Designing a minibinder against a DUF2877 protein

Covering a greasy patch on a protein is tricky when charged groups sit beside it, because any polar atom that loses its water needs a new partner. Our target, a DUF2877 domain-containing protein from Actinomycetes, poses that problem with a site that mixes leucines and valines with acidic side chains and stretches of loop. Every structure and outcome here is computed rather than measured.

Target sequence: MDVSVPPLPDTAGSVAAQAIPPAAVTELVGPVPARLGTGDVVRVVGRGDGLTPLGDDIVCGWLAVHRAAGVDTPEIDAAVRSCLDRTTLLSATLLDCAIHGEVIAEFAAYVASLGSVAEPARAAALAAVGHTSGGGMLYGARLALTALQGVAA

Starting minibinder, 91 residues: MSVKEFLKNAIEYLKTGDEKYAEILINGEVEPHKDLNSIKALPLREEILKNSEEAQKYAGQLSEDERKMFAFIISALELLVERQERKKAAQ

Backbone model:
Amino acid sequence: MDVSVPPLPDTAGSVAAQAIPPAAVTELVGPVPARLGTGDVVRVVGRGDGLTPLGDDIVCGWLAVHRAAGVDTPEIDAAVRSCLDRTTLLSATLLDCAIHGEVIAEFAAYVASLGSVAEPARAAALAAVGHTSGGGMLYGARLALTALQGVAA
Amino acid sequence: MSVKEFLKNAIEYLKTGDEKYAEILINGEVEPHKDLNSIKALPLREEILKNSEEAQKYAGQLSEDERKMFAFIISALELLVERQERKKAAQ
Repeated sequence: MDVSVPPLPDTAGSVAAQAIPPAAVTELVGPVPARLGTGDVVRVVGRGDGLTPLGDDIVCGWLAVHRAAGVDTPEIDAAVRSCLDRTTLLSATLLDCAIHGEVIAEFAAYVASLGSVAEPARAAALAAVGHTSGGGMLYGARLALTALQGVAA
Repeated sequence: MSVKEFLKNAIEYLKTGDEKYAEILINGEVEPHKDLNSIKALPLREEILKNSEEAQKYAGQLSEDERKMFAFIISALELLVERQERKKAAQ
């Protein structure tokens, strides 16, 4: 109905399609650990080329998946807000949207498709927007999904 | 601003990366169409392309990477328009 990311489907956790290779991410923004901490956010925001630097896109995807899981991340949110002046106006605005679970339609469709036969197509559609923007969001989404699955008992 | 002006600024942002265009797009108001179908019921990208010779001309001149960036900018701006409308309704 609106811009809110849908809740994670119960089948979330299937192997997802293509993301930017980890080596390419490291080359562009430096190391991004599997468990994203506040120091990592401060380091990667604004890192990368273009109108939405790759670091911001990764953080956007990570935040949005946590919101889709119903998980608040107040320390990460504060870290993001502390460095919004280090990046573009568009990216800062999109990061603030992601803190509130507000995402572009391609990302919302990807999340809704998790665990279904539609997932590879939705991941490809997301990855196709922007030079690295959709791919970065997909990468961040994968980090968050892996972290949330590792906590599930 | 008109839908045509909105598109022109979005194209200039894509071409130049100049933050002044981002400020115009994010903080400006697209002229509210009395017909909500042109903004809220239809994707903004379809409405822009349907009603703008400039968009059609520009789309034909874009490289593959530029088309990807244009699609992203339009998707991002659709999100921001919806967010702005929610803020106005909350005032």

In the starting model, the binder's fourth helix makes most of the contacts, while its first and second helices meet the target around Leu89 and Leu90. Each variant is built on the best design so far and compared with it, and all changes are in the binder.

What is the expected effect of S75L+R83I on binding?

Result: likely much impaired relative to the starting design. In the fourth helix, Ser75 hydrogen-bonds to the target's Glu106, and Arg83 forms salt bridges with its Asp96 and Glu102. The variant cannot be placed reliably on the target. Leucine and isoleucine offer nothing to a carboxylate, so either change could leave an acid without a partner.

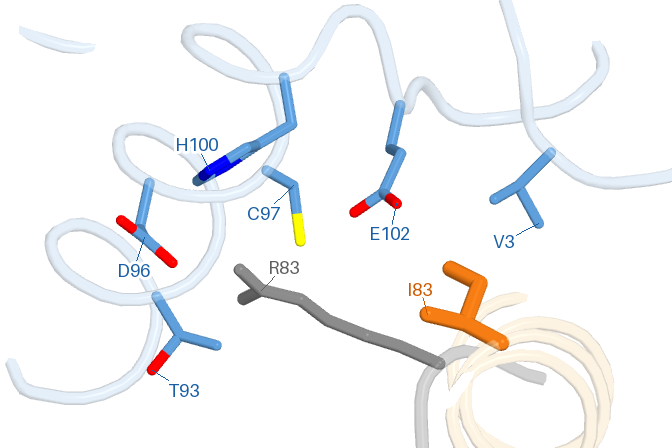
R83I laid onto the earlier pose near the target's Asp96, Cys97 and Glu102, with the old side chain gray, the new one orange and target residues blue. Here and below, any dashes link polar atoms that lie close in one sampled model; the discussion ignores those that don't recur across predictions.

Suppose we introduce K68Y+L79M. What happens to binding?

Result: predicted binding decreases sharply. The binder's Lys68 rests against the target's Gly130, their backbones hydrogen-bonded, while Leu79 nestles among the target's Val3, Cys97, Glu102 and Val103. No dependable pose emerges. A bulky ring may crowd the glycine loop, or flexible methionine may fill leucine's space less well.

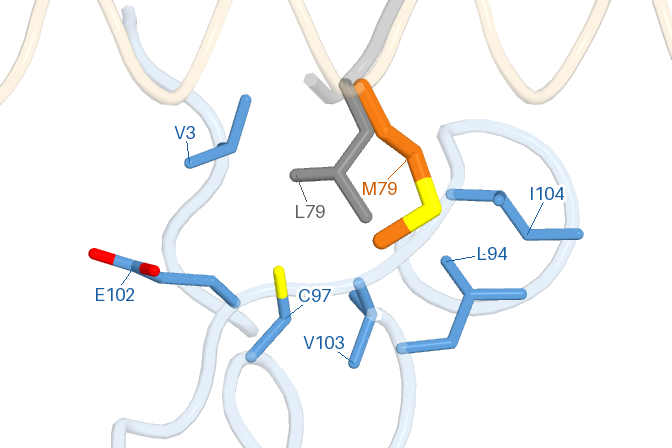
L79M laid onto the earlier pose among the target's Val3, Cys97, Val103 and Ile104.

Should F72K+R83H be considered a downgrade?

Result: yes, a large predicted downgrade. The binder's Phe72 sits in a mostly nonpolar patch that includes the target's Leu94, Ile104, Val129 and Met137, where lysine would bring a charge that is costly to bury. Histidine at 83 is shorter than arginine and usually neutral, a poor substitute beside the target's acids. Either could explain why the binding mode becomes uncertain.

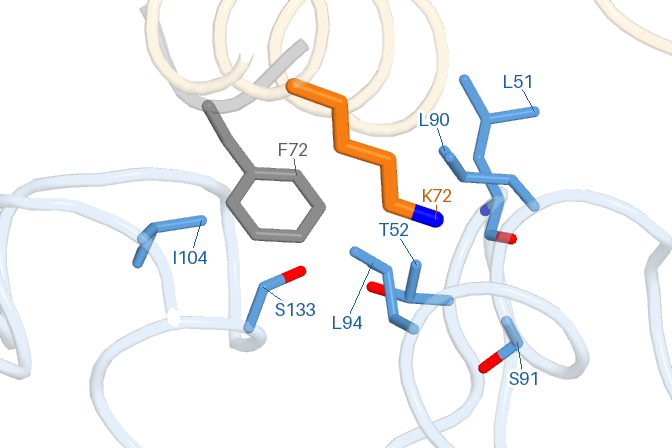
F72K laid onto the earlier pose near the target's Thr52, Leu94 and Ile104.

How is E19G+R45L expected to compare with the best design so far?

Result: likely impaired. Glu19, in the binder's second helix, touches the target's Thr88 and hydrogen-bonds to the backbone of its Leu89. Arg45, in the third helix, only grazes the target's Glu106. Glycine removes the side chain at 19 and tends to loosen helices, which makes it a plausible suspect, but the variant has no trustworthy pose to check.

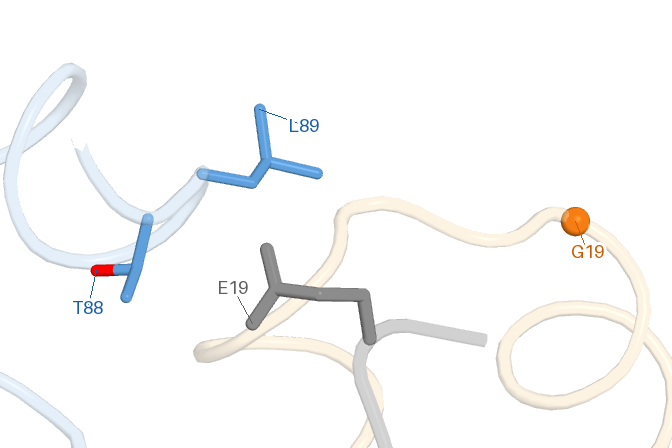
E19G laid onto the earlier pose beside the target's Thr88 and Leu89.

What happens to binding with L79W+R83M?

Result: it is predicted to decrease steeply. Tryptophan may be too large for the space the binder's Leu79 occupies by the target's Cys97 and Val103. Methionine keeps much of Arg83's length but lacks the charge that pairs with the target's Asp96 and Glu102. Again the model finds no convincing placement.

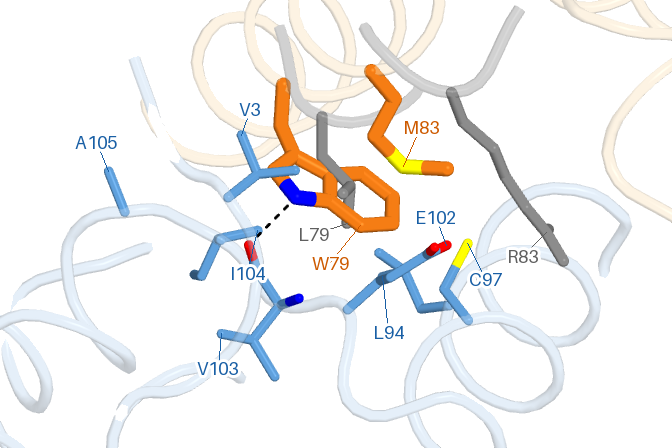
L79W+R83M with the target's Val3, Cys97, Glu102 and Ile104.

Would E82A+Q84L count as a downgrade?

Result: no, a large predicted upgrade, and both changes are carried forward. In the fourth helix, Glu82 lay against the target's Val3, whereas Ala82 only brushes Val3 and Glu102. Position 84 has no lasting target contact as either residue. The pose shifts: the binder's Leu14 gains backbone hydrogen bonds with the target's Leu89 and Leu90, its Tyr13 moves from the target's Leu51 and Leu90 to Leu89, and its Glu19 leaves the target's Thr88.

Removing a negative charge near the target's Glu102 may ease repulsion, and alanine and leucine both suit helices. Neither change can take the credit alone.

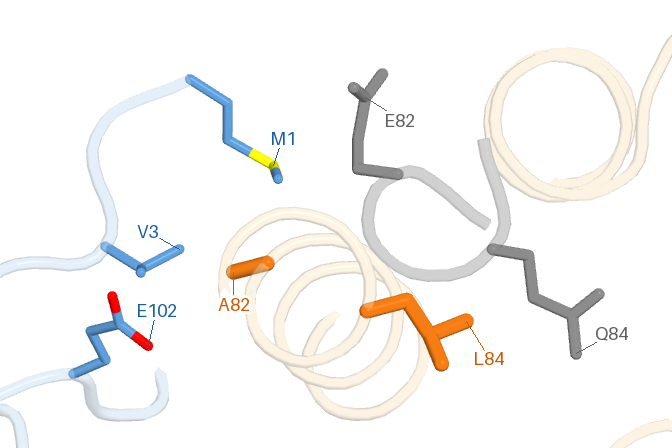
E82A+Q84L near the target's Met1, Val3 and Glu102, with the old binder laid onto the new pose.

What is the expected outcome of R45L+E53K?

Result: likely much improved, and this pair also joins the best design so far. Both positions lie in the binder's third helix, and neither holds a steady target contact before or after. Elsewhere, the binder's Leu14 gains contact with the target's Leu51, and its Lys15 meets the target's Thr88 and forms a backbone hydrogen bond with Leu89. The binder's Tyr13, Phe72 and Leu80 give up contacts with the target's Leu89 or Leu90.

The effect seems indirect, perhaps through the binder's own fold, and the contacts do not reveal its cause. R45L also appeared in the weaker variant with E19G, but both its companion and the background differ here.

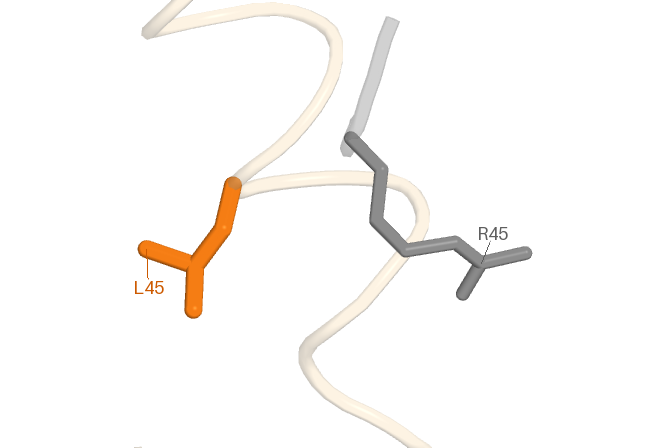
R45L with the old binder laid onto the new pose and no target residue close enough to draw.

If we introduce T16N+E85K, what does binding do?

Result: it is predicted to stay about the same, so the pair is not kept. At the end of the binder's first helix, threonine and asparagine both just skim the target's Leu89. Position 85, in the fourth helix, stays clear of the target with either charge. The binder's Lys15 loses its packing against the target's Leu51 and Thr88, apparently at little cost.

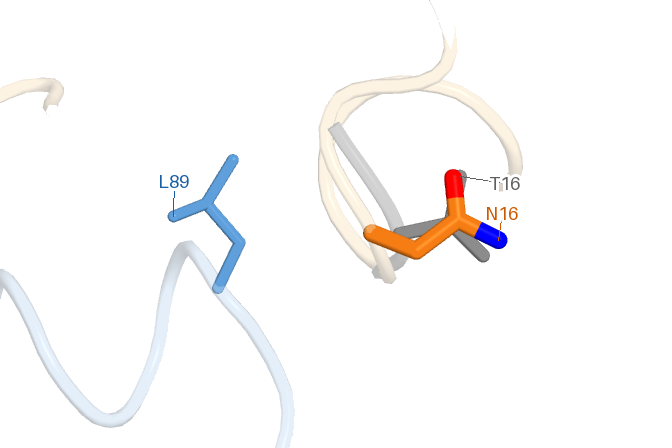
T16N beside the target's Leu89.

Is L36T+R83M a downgrade from the best design so far?

Result: yes, a severe one in the prediction. Leu36, in a binder loop, covers the target's Leu89 and Thr93, and threonine is smaller and more polar. Methionine at 83 again forfeits the salt bridges to the target's Asp96 and Glu102. No reliable pose remains, and either loss could be responsible.

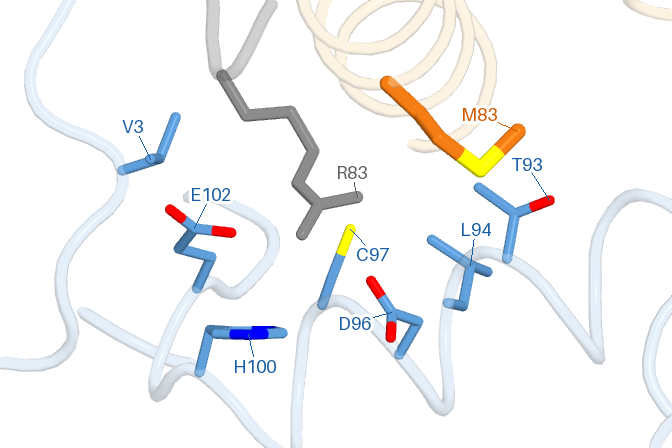
R83M laid onto the earlier pose near the target's Asp96, Cys97 and Glu102.

How is L14K+F72M expected to fare?

Result: likely far weaker. Met72 keeps the contacts that Phe72 now makes with the target's Thr52, Val129 and Ser133. Lys14, however, loses Leu14's packing against the target's Leu51 and Leu90, along with its backbone hydrogen bonds. Neighboring Lys15 lets go too, while the binder's Asp65 gains a hydrogen bond to the target's His131. The pattern suggests that a charge among the target's leucines dislodges the first helix, though losing the aromatic ring may also hurt.

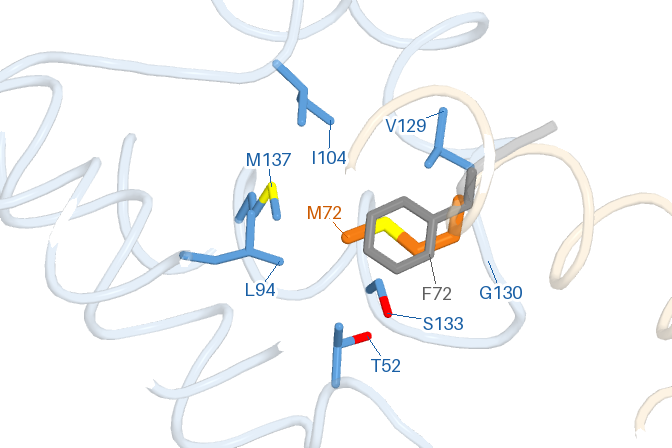
F72M with the target's Thr52, Val129, Ser133 and Met137.

What happens to binding when we make L36N+R83I?

Result: modelled binding decreases greatly, and the pose becomes uncertain. Asparagine puts a polar amide where the binder's Leu36 covered the target's Leu89 and Thr93, and isoleucine cannot pair with the target's Asp96 or Glu102. Every replacement of Arg83 has come with a large predicted loss, which points to its salt bridges, although a second change has always accompanied it.

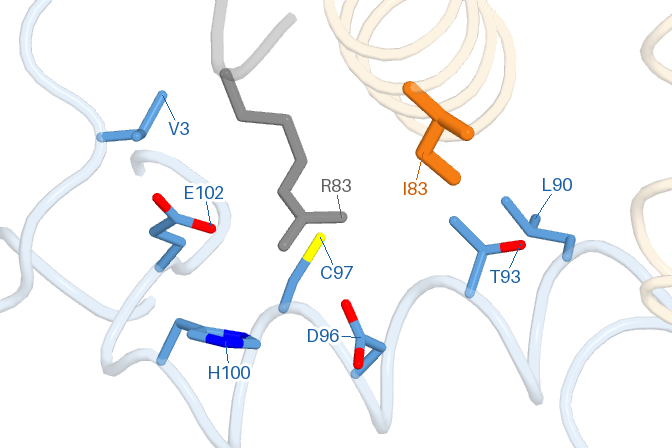
R83I laid onto the earlier pose near the target's Thr93, Asp96 and Glu102.

Should we regard Y13H+G17R as a downgrade?

Result: yes, a large predicted downgrade. Tyr13 in the binder's first helix and Gly17 in the following loop touch the target's Leu89 only lightly, and their replacements make no steady contact. More tellingly, the binder's Leu14 loses its packing against the target's Leu51 and Leu90 and its backbone hydrogen bond to Leu90. Glycine allows turns that other residues resist, and tyrosine may support the local fold, so either change could displace Leu14.

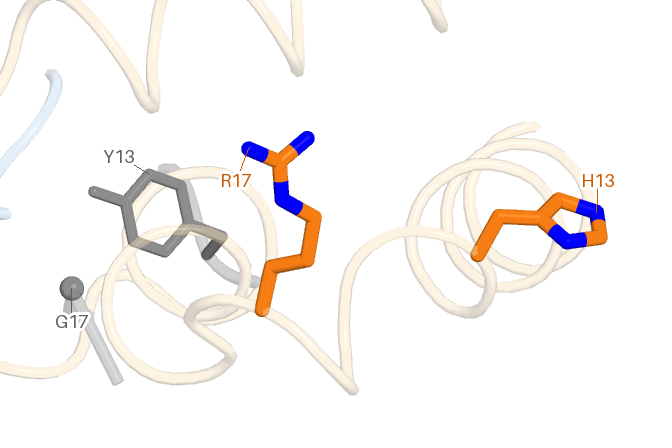
Y13H+G17R with the old binder laid onto the new pose and no target residue near enough to draw.

What is the expected binding outcome of L79I+A82S?

Result: likely impaired. Ile79 keeps Leu79's contacts with the target's Val3, Val103 and Ile104 but loses Cys97 and Glu102. Ala82 now rests on the target's Met1, whereas Ser82 only grazes Met1 and Val3. Isoleucine branches closer to the backbone and serine is more polar, so both may loosen the fit in this corner.

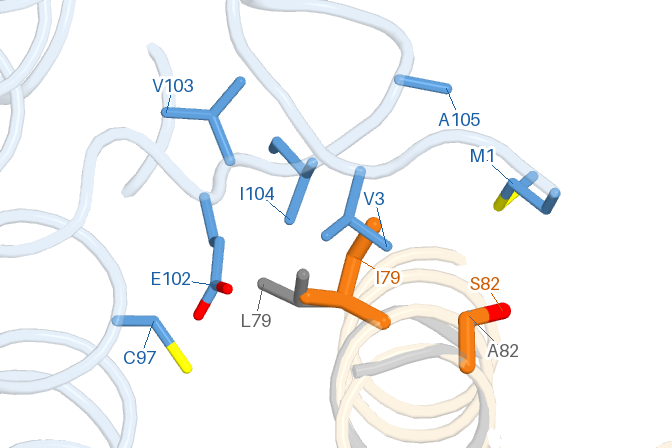
L79I+A82S with the target's Met1, Val3, Cys97 and Glu102.

Say we introduce L79I+L80Y. What happens to binding?

Result: it is expected to decrease a great deal. Ile79 again misses the target's Glu102, though it keeps Cys97. Tyr80 touches the target's Thr93 as Leu80 did, but the binder's Leu36 loses Thr93, its Asn37 loses the target's Asp96, and its Ser75 no longer hydrogen-bonds to the target's Glu106. The larger ring may push the binder's loop aside, adding to any cost of isoleucine.

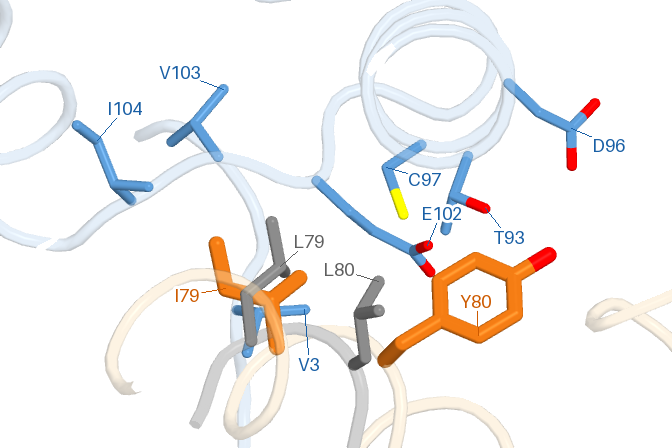
L79I+L80Y with the target's Thr93, Asp96, Cys97 and Val103.

Does N37H+A82V amount to a downgrade?

Result: yes, by a wide predicted margin. The binder's loop residue Asn37 lies against the target's Asp96, a contact histidine fails to keep. Val82 trades the target's Met1 for Val3 and Glu102. Elsewhere, the binder's Leu14 loses the target's Leu51 and its Leu79 loses the target's Ile104. Valine is bulkier than alanine and less suited to helices, so it may disturb the seating, but the two changes cannot be separated.

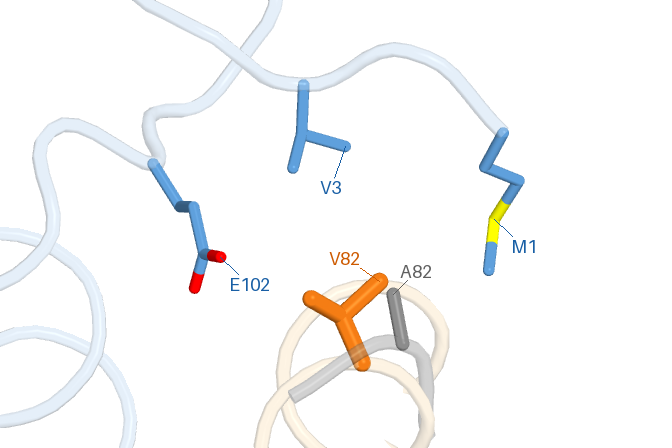
A82V near the target's Met1, Val3 and Glu102, with the old binder laid onto the new pose.

The best design overall carries R45L+E53K+E82A+Q84L. It is predicted to bind far better than the start, with a confidently modelled interface.

Final sequence: MSVKEFLKNAIEYLKTGDEKYAEILINGEVEPHKDLNSIKALPLLEEILKNSKEAQKYAGQLSEDERKMFAFIISALELLVARLERKKAAQ

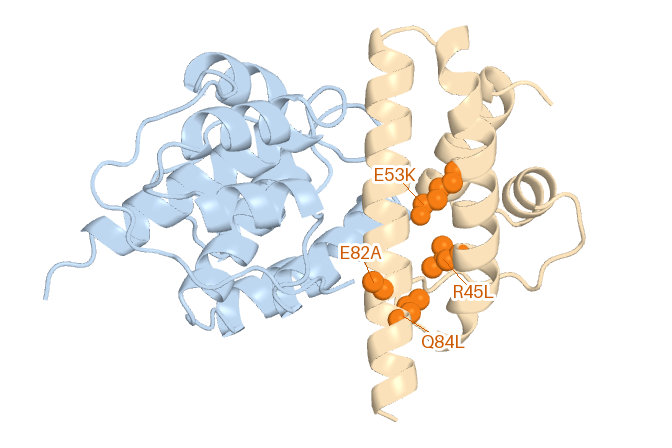
The final complex, with the target pale blue, the binder pale orange and the side chains that differ from the start as orange spheres.

So what does this target want? Since every variant pairs two changes, the lessons for single positions are inferences. The predictions favor a fourth helix with a large nonpolar residue, Phe72, by the target's Val129, and Leu79 fitted among its Val3, Cys97 and Ile104. They favor polar partners for the target's acids: Arg83 for Asp96 and Glu102, Arg86 for Glu102, and Ser75 for Glu106. Small, uncharged alanine fares best at binder position 82.

Around the target's Leu51, Leu89, Leu90 and Thr93, the predictions favor leucines at binder positions 14, 36 and 80, with the backbone of Leu14 and Lys15 positioned to hydrogen-bond to the target. Tyr13, Gly17 and Asn37 appear worth keeping, as do Leu45, Lys53 and Leu84 away from the interface. They disfavor replacing Arg83, putting charged or polar groups at 14, 36 or 72, changing the shape of Leu79, and adding bulk at 80 or 82.